# Nanobody variants against a Pseudomonas lipoprotein

Target, a lipoprotein from Pseudomonas: MKKLNVTVSLILLSILSGCASEPKTPKAGESVVYIKAQSGNEMLARSLDSERATSLNQFNISAGKHTMEVGLVKVGYQNSHRRCVATLTYGNFLPDSSYTLVENSSGADVKVALLDNEGKTVAETDKVPCL

Starting nanobody, numbered sequentially along the chain: QVQLQESGGGLVQAGDSLRLSCAASGRTSNIDLMGWFRQAPGKEREFVAASQSGTYYADSVKGRFTISRNNAKNTVYLQMNSLKPEDTAVYYCVARVYYPGYRPGSRRKKLYWGQGTQVTVSS

Here is the predicted structure of the unmutated complex.
């Protein structure tokens, strides 16, 4: 019945209507570095190893040494905005792991830290310049 | 708690081979990865090779170094061929152990490091 097939197609289309773009799946042996700002702020990938980042919300990386650049917008007192660029290098990435870049700011000082899969800080920037 | 014992380091000439070994002892049932890092004088520690479901190598050692693992003995080996003076470093064994997390189905992972073994390659 062609009408029944049309109904099934409409149901499938409604199921798929919530799907967005392609997932950013790491290749075999790659690790993921998630990017997480403090509440109200924004932090996004800019470059990986001096190449333009291919994703805004994470880096997919091989084991070994990588240099990551992120941009951060920090919302402060009276809804002021500060824009910062942080660069962090870490040499001990393992395969098939997850890491998280977090904003680790204190007062006016903006820092970015890298956490391993246990939540331990394994690298951190100095105070990041902001405008 | 996991303890790692490296062996096989030494002084060799450029072009020679060495084989490093690292045996894990203690609570070894949940080791999911064993591997090697190295640290040259005045430089940061860098990844060399790892064995898990597959094998992974730093670009600087691909084709010259081979990692292998005996899971029954919880031992990892690094066969280092065609050694160069640039390979001079302290080589550290690493083991990654997983633990169940507090939430059902979650996992935590912890790294254990050996004390290192010196490899010196003279020209």
């Amino acid at each position: 019945m062609k009408k029944l097939n049309v109904t099934v197609s409409l149901i499938l289309l409604s199921i798929l209507s919530g799907c967005a773009s392609e997932p950013k799946t790491p290749k075999a042996g790659e690790s993921v570095v998630y990017i997480k700002a403090q509440s109200g702020n924004e932090m996004l990938a800019r470059s990986l190893d001096s190449e333009r980042a291919t994703s805004l919300n994470q880096f997919n990386i091989s084991a070994g040494k990588h240099t990551m650049e992120v941009g951060l917008v920090k919302v402060g007192y009276q809804n002021s905005h500060r824009r910062c660029v942080a660069t962090l290098t870490y040499g001990n990435f393992l395969p098939d792991s997850s890491y998280t870049l977090v904003e680790n700011s204190s007062g006016a000082d903006v820092k970015v830290a890298l956490l391993d899969n246990e939540g331990k800080t394994v690298a951190e920037t100095d105070k990041v310049p902001c405008l | 708690q996991v303890q790692l014992q490296e062996s096989g380091g030494g002084l060799v000439q450029a072009g020679d081979s060495l084989r490093l070994s690292c045996a894990a002892s203690g609570r070894t049932s949940n080791i999911d990865l064993m591997g090697w890092f190295r640290q040259a004088p005045g430089k940061e520690r860098e990844f060399v090779a790892a064995s898990q479901s597959g094998t992974y190598y730093a670009d600087s050692v691909k084709g010259r170094f081979t990692i292998s693992r005996n899971n029954a003995k919880n031992t990892v080996y690094l066969q280092m061929n065609s050694l160069k003076p640039e390979d001079t470093a302290v080589y550290y064994c690493v083991a990654r152990v997983y633990y169940p997390g507090y939430r059902p189905g979650s996992r935590r992972k912890k790294l254990y490091w050996g004390q290192g073994t010196q490899v010196t390659v003279s020209s």

All structures and shifts in binding described here are computed predictions, not measurements.

## 1. Q52T/L111P

The Q52T/L111P mutant is predicted to improve binding and becomes the template. In the binder's CDR2, Thr52 keeps the hydrogen bond that glutamine made to target Asp96, though not its packing. In CDR3, Pro111 rests against target Leu94, as leucine did. Binder Val94 now also meets that leucine, and Lys109 gains a backbone hydrogen bond to target Asn117. Smaller side chains may let the surfaces sit closer, but neither change can be credited alone.

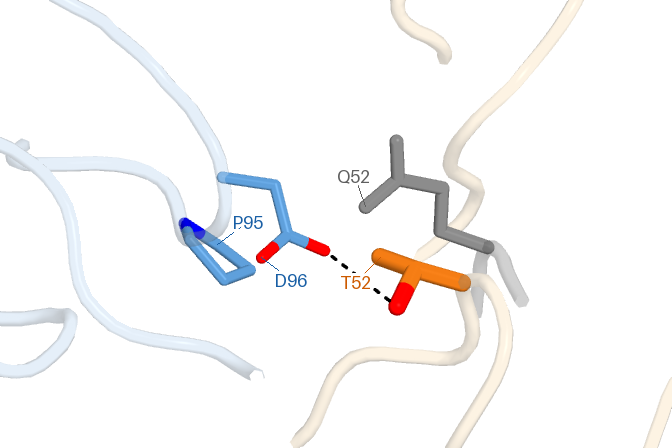
Q52T beside target Pro95 and Asp96, with the old side chain gray, the new one orange and target residues blue. The close-ups each come from a single predicted structure, whose polar contacts are dashed; only those that persist from model to model count as bonds in the text.

## 2. L33N/P111I

L33N/P111I is a far poorer predicted binder, so the template stays. The mutant has no reliable docked position. In the template, CDR1 Leu33 covers target Leu94 and Pro95, and Pro111 also touches Leu94. Isoleucine remains hydrophobic, whereas asparagine brings a polar amide to a nonpolar patch, making L33N the likelier cause.

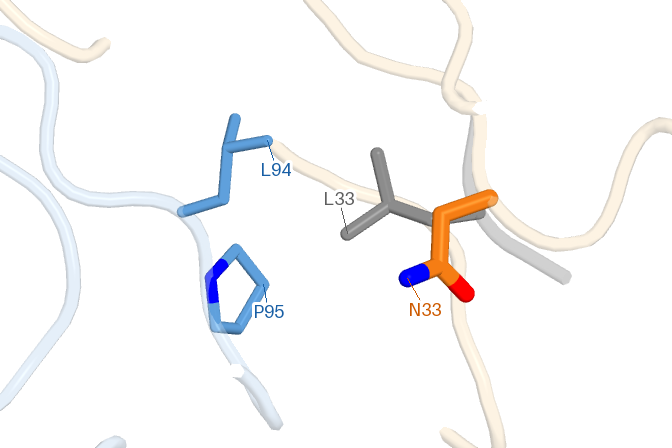
L33N with target Leu94 and Pro95.

## 3. Y56W/R96K

Y56W/R96K is predicted to impair binding and is dropped. Trp56 in CDR2 preserves tyrosine's packing against target Ala28, Gly29 and Pro95. In CDR3, Lys96 keeps arginine's hydrogen bond to target Ser97 and touches Leu94, but loses the bonds to the Pro95 and Asp96 backbone. Lysine's amine probably cannot bridge those acceptors as the broad guanidinium group does.

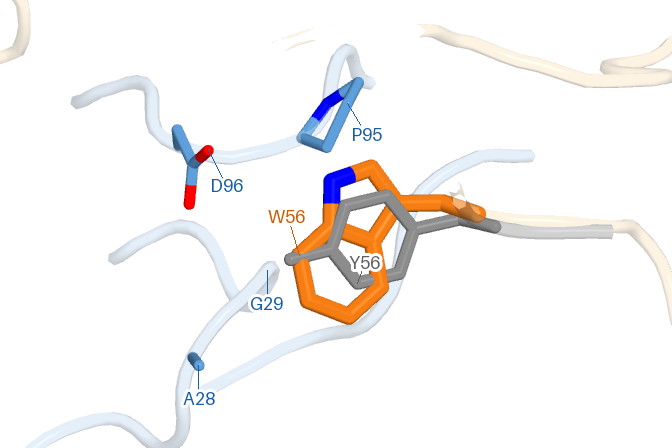
Y56W with target Ala28, Gly29, Pro95 and Asp96.

## 4. L33I/R96N

With L33I/R96N the nanobody is a poorer predicted binder, and the template is unchanged. Binder Ile33 loses leucine's steady contact with target Leu94 and Pro95, suggesting that shape matters as well as hydrophobicity. The short Asn96 only grazes target Leu94 and Ser97, without arginine's hydrogen bonds. New packing between binder Lys109 and target Asn117 apparently does not compensate.

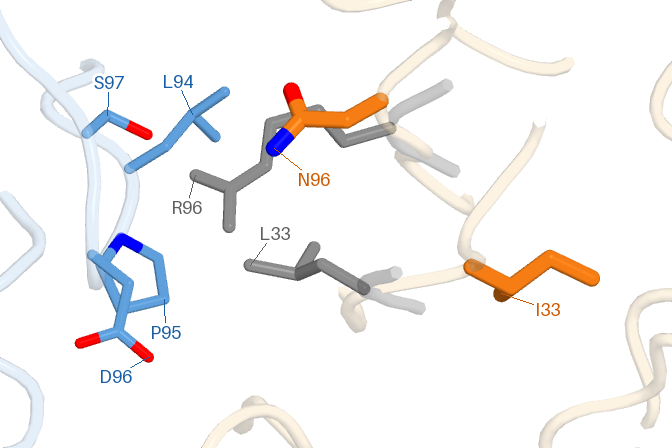
R96N and L33I with target Leu94, Pro95, Asp96 and Ser97.

## 5. L33R/Y56R

L33R/Y56R is predicted to impair binding severely and is set aside. No convincing complex emerges. The template's Leu33 and Tyr56 both lie against target Pro95, with the leucine also reaching Leu94 and the tyrosine Ala28 and Gly29. Arginines here would probably bury charge against a largely nonpolar surface.

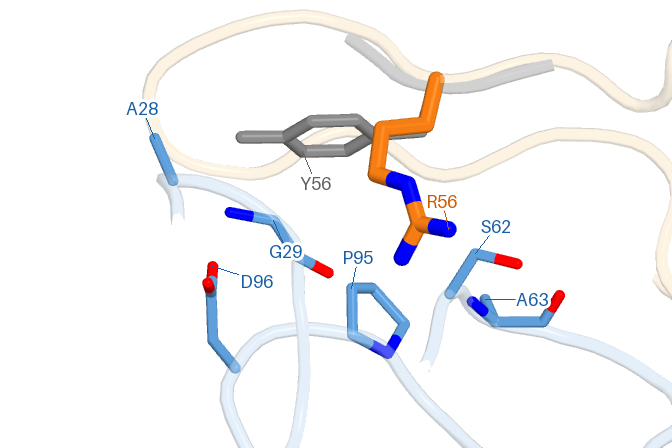
Y56R laid onto the template's pose, with target Ala28, Gly29, Ser62, Ala63, Pro95 and Asp96.

## 6. Y56E/V94T

The Y56E/V94T mutant is a much poorer predicted binder and is not kept. Its placement on the target is uncertain. Glutamate removes the binder's ring from target Ala28, Gly29 and Pro95, while threonine puts a hydroxyl where CDR3 valine met target Leu94. Both make a hydrophobic contact more polar, and either could be responsible.

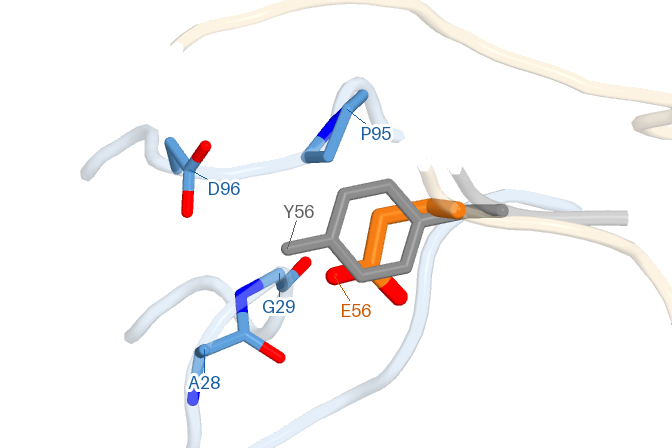
Y56E with target Ala28, Gly29, Pro95 and Asp96.

## 7. Y56W/R108H

Y56W/R108H leaves predicted binding about level, and the template stands. Binder Trp56 again covers target Ala28, Gly29 and Pro95. In CDR3, His108 gives up arginine's salt bridge to target Glu118 and only brushes Asn117. Unless the changes offset each other, tryptophan is tolerated and that bridge is dispensable. This also points toward R96K as the liability in mutant 3.

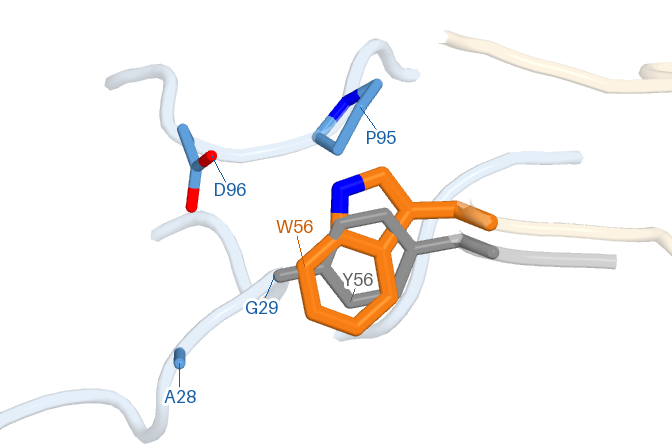
Y56W with target Ala28, Gly29, Pro95 and Asp96.

## 8. P111V

On its own, P111V is predicted to improve binding, and this mutant becomes the template. Binder Val111 packs against target Leu94 just as proline did. A compact hydrophobic side chain suits that partner, but the contacts do not explain the gain.

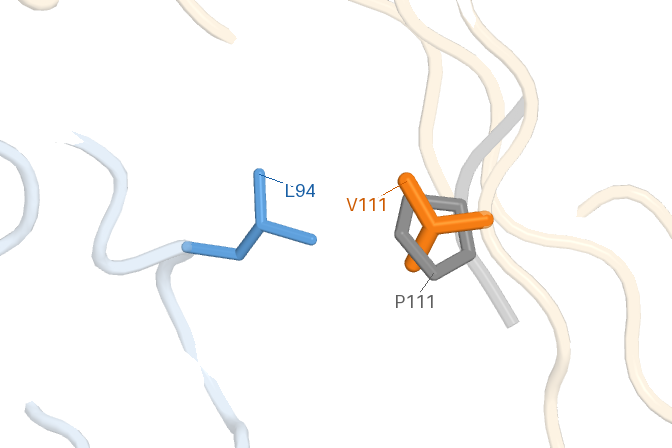
P111V beside target Leu94.

## 9. Y98T/R108K/K110R

Y98T/R108K/K110R is a better predicted binder, and all three CDR3 changes are carried forward. Binder positions 98 and 108 have no stable target contact either in the Val111 template or in the mutant. Arg110 retains lysine's packing against target Glu118 and adds a salt bridge, while Lys109 gains packing against target Asn117. Pairing guanidinium with carboxylate is a plausible source of the gain, though K110R is not tested alone.

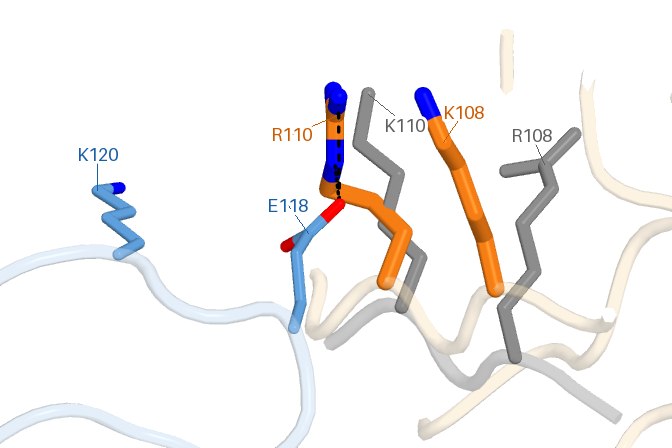
K110R and R108K with target Glu118 and Lys120.

## 10. L33K/R96Y

Combining L33K and R96Y gives a far poorer predicted binder, so neither is retained. The model finds no dependable binding arrangement. Binder Lys33 would bring charge to target Leu94 and Pro95, while Tyr96 replaces the flexible arginine that hydrogen-bonds to target Ser97 with a rigid ring. Their effects cannot be separated.

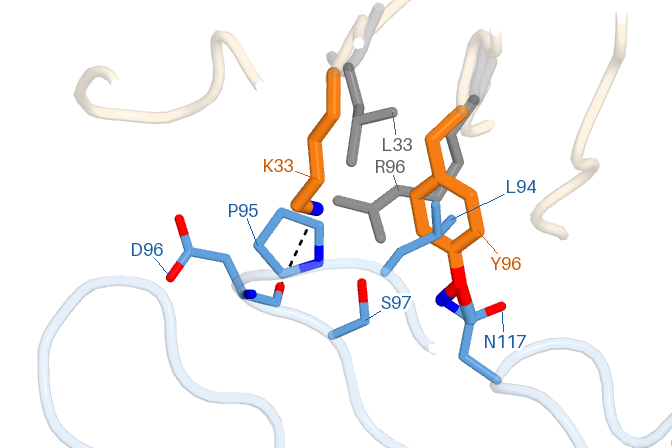
R96Y and L33K with target Leu94, Pro95, Asp96, Ser97 and Asn117.

## 11. T52F/R96L

T52F/R96L is predicted to impair binding heavily, and the template holds. This mutant also lacks a well-defined pose. The template's Thr52 hydrogen-bonds to target Asp96, and its Arg96 to target Ser97. Neither phenylalanine nor leucine has a side-chain donor, so this polar stretch of the target probably loses its partners.

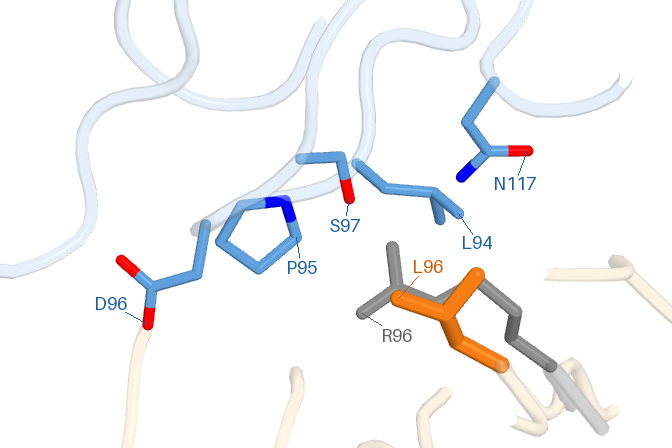
R96L with target Leu94, Pro95, Asp96, Ser97 and Asn117.

## 12. R96Y/R110N

R96Y/R110N is a much poorer predicted binder and is discarded. Binder Tyr96 leans on target Leu94 instead of bonding to Ser97, and Asn110 loses both the packing and the salt bridge with target Glu118.

The disturbance spreads. Binder Ser53 replaces Thr52 as the partner of target Asp96, Tyr56 loses a hydrogen bond to the target's Gly29 backbone, and binder Val94 parts from target Leu94. Together, the arginines may help hold the whole interface in register.

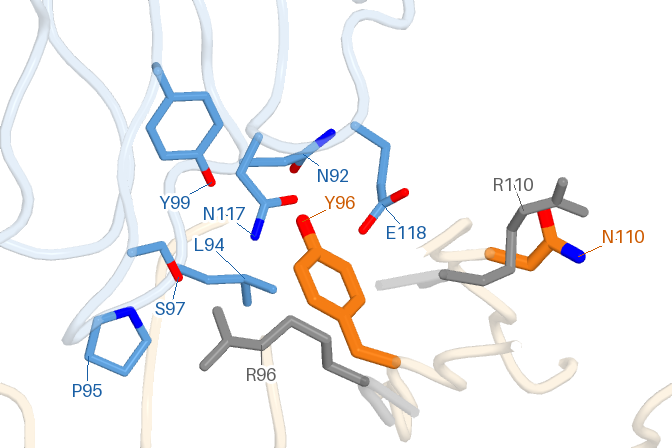
R96Y and R110N with target Asn92, Leu94, Pro95, Ser97, Tyr99, Asn117 and Glu118.

## 13. L33R/T52K/V111R

The triple change L33R/T52K/V111R is predicted to impair binding greatly and goes no further. No credible docking is found. Binder positions 33 and 111 lose their hydrophobic side chains beside target Leu94. Lys52 could in principle pair with target Asp96, but it is much longer than the threonine that bonded there. Crowding so much positive charge around a nonpolar patch is probably costly.

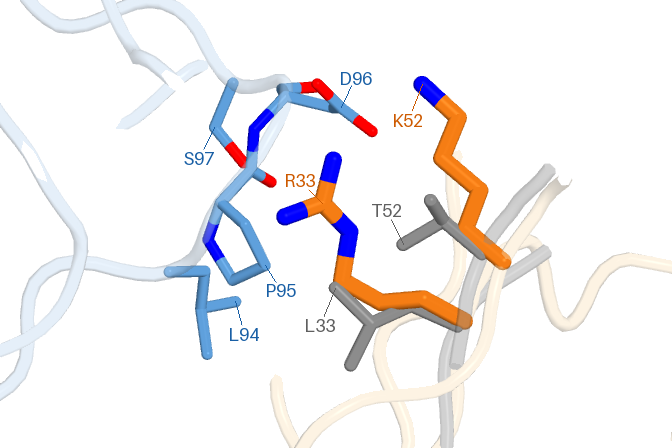
L33R and T52K laid onto the template's pose, with target Leu94, Pro95, Asp96 and Ser97.

## 14. V97T/V111P

V97T/V111P is predicted to improve binding and becomes the template. Binder position 97 makes no lasting target contact before or after, and Pro111 takes over valine's packing against target Leu94. Elsewhere, binder Tyr99 now packs against and hydrogen-bonds to target Glu118, and Lys109 bonds to the target's Asp96 backbone. Binder Leu33 loses target Leu94, and binder Arg96 loses its bond to target Ser97.

CDR3 may have settled differently. Since valine outdid proline in mutant 8, the gain may come from Thr97 or depend on the surrounding sequence.

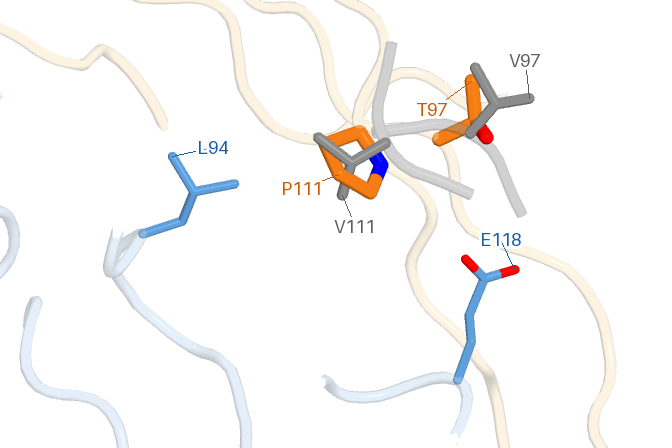
V111P and V97T with target Leu94 and Glu118.

## 15. Y99L

Y99L yields a poorer predicted binder, so tyrosine stays. Binder Leu99 still packs against target Glu118 but has no hydroxyl to bond with it, and Lys109 loses its packing against target Asn117. This single change supports a role for the tyrosine, probably through its hydrogen bond and perhaps through steadying the loop.

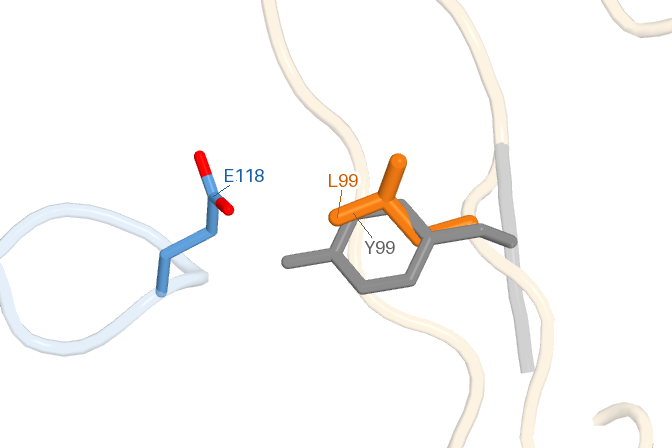
Y99L beside target Glu118.

## 16. Y56M/R96K

Y56M/R96K is predicted to impair binding sharply, leaving the template in place. The mutant cannot be positioned with confidence. Binder Met56 lacks both the ring that covered target Ala28, Gly29 and Pro95 and the hydroxyl available to the Gly29 backbone. Lys96 replaces the arginine bonded to the target's Pro95 backbone. The drop exceeds that for Y56W/R96K, consistent with a preference for an aromatic at 56, although the templates differ.

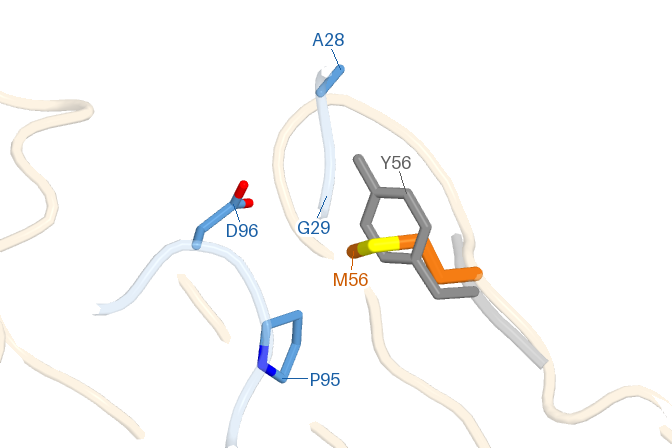
Y56M with target Ala28, Gly29, Pro95 and Asp96.

## What this target wants from a binder

The best design is mutant 14, a far better predicted binder than the starting nanobody, with a confidently modelled interface. It carries Q52T/V97T/Y98T/R108K/K110R/L111P.

Final sequence: QVQLQESGGGLVQAGDSLRLSCAASGRTSNIDLMGWFRQAPGKEREFVAASTSGTYYADSVKGRFTISRNNAKNTVYLQMNSLKPEDTAVYYCVARTTYPGYRPGSRKKRPYWGQGTQVTVSS

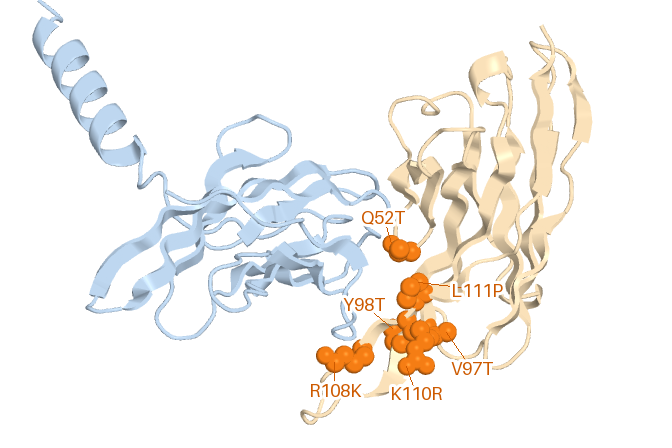
The whole final complex, with the target pale blue, the binder pale orange and side chains that differ from the start as orange spheres.

The predictions favor nonpolar cover for target Leu94 and Pro95. Binder Phe37, Val94 and a compact proline or valine at 111 meet the leucine, while Leu33, Ala50 and Tyr56 meet the proline. Position 56 appears to need an aromatic ring, with tryptophan tolerated. In the framework, Phe47 rests on target Ala63 and Gly64, and Glu44 forms a salt bridge with target Lys65, although neither position is varied.

Around that patch, the predictions favor well-placed hydrogen-bond donors. Binder Thr52 serves target Asp96, and binder Arg96 reaches the Pro95 backbone. Binder Tyr99 and Arg110 engage target Glu118, while Lys108 and Lys109 bond to target Asn117.

The predictions argue against polar or charged residues on the hydrophobic patch, long or bulky ones at binder position 52, and leucine at 99. Every mutant that replaces binder Leu33 or Arg96 is a poorer predicted binder, even with isoleucine or lysine, so both are best kept, though each is only ever changed alongside another position.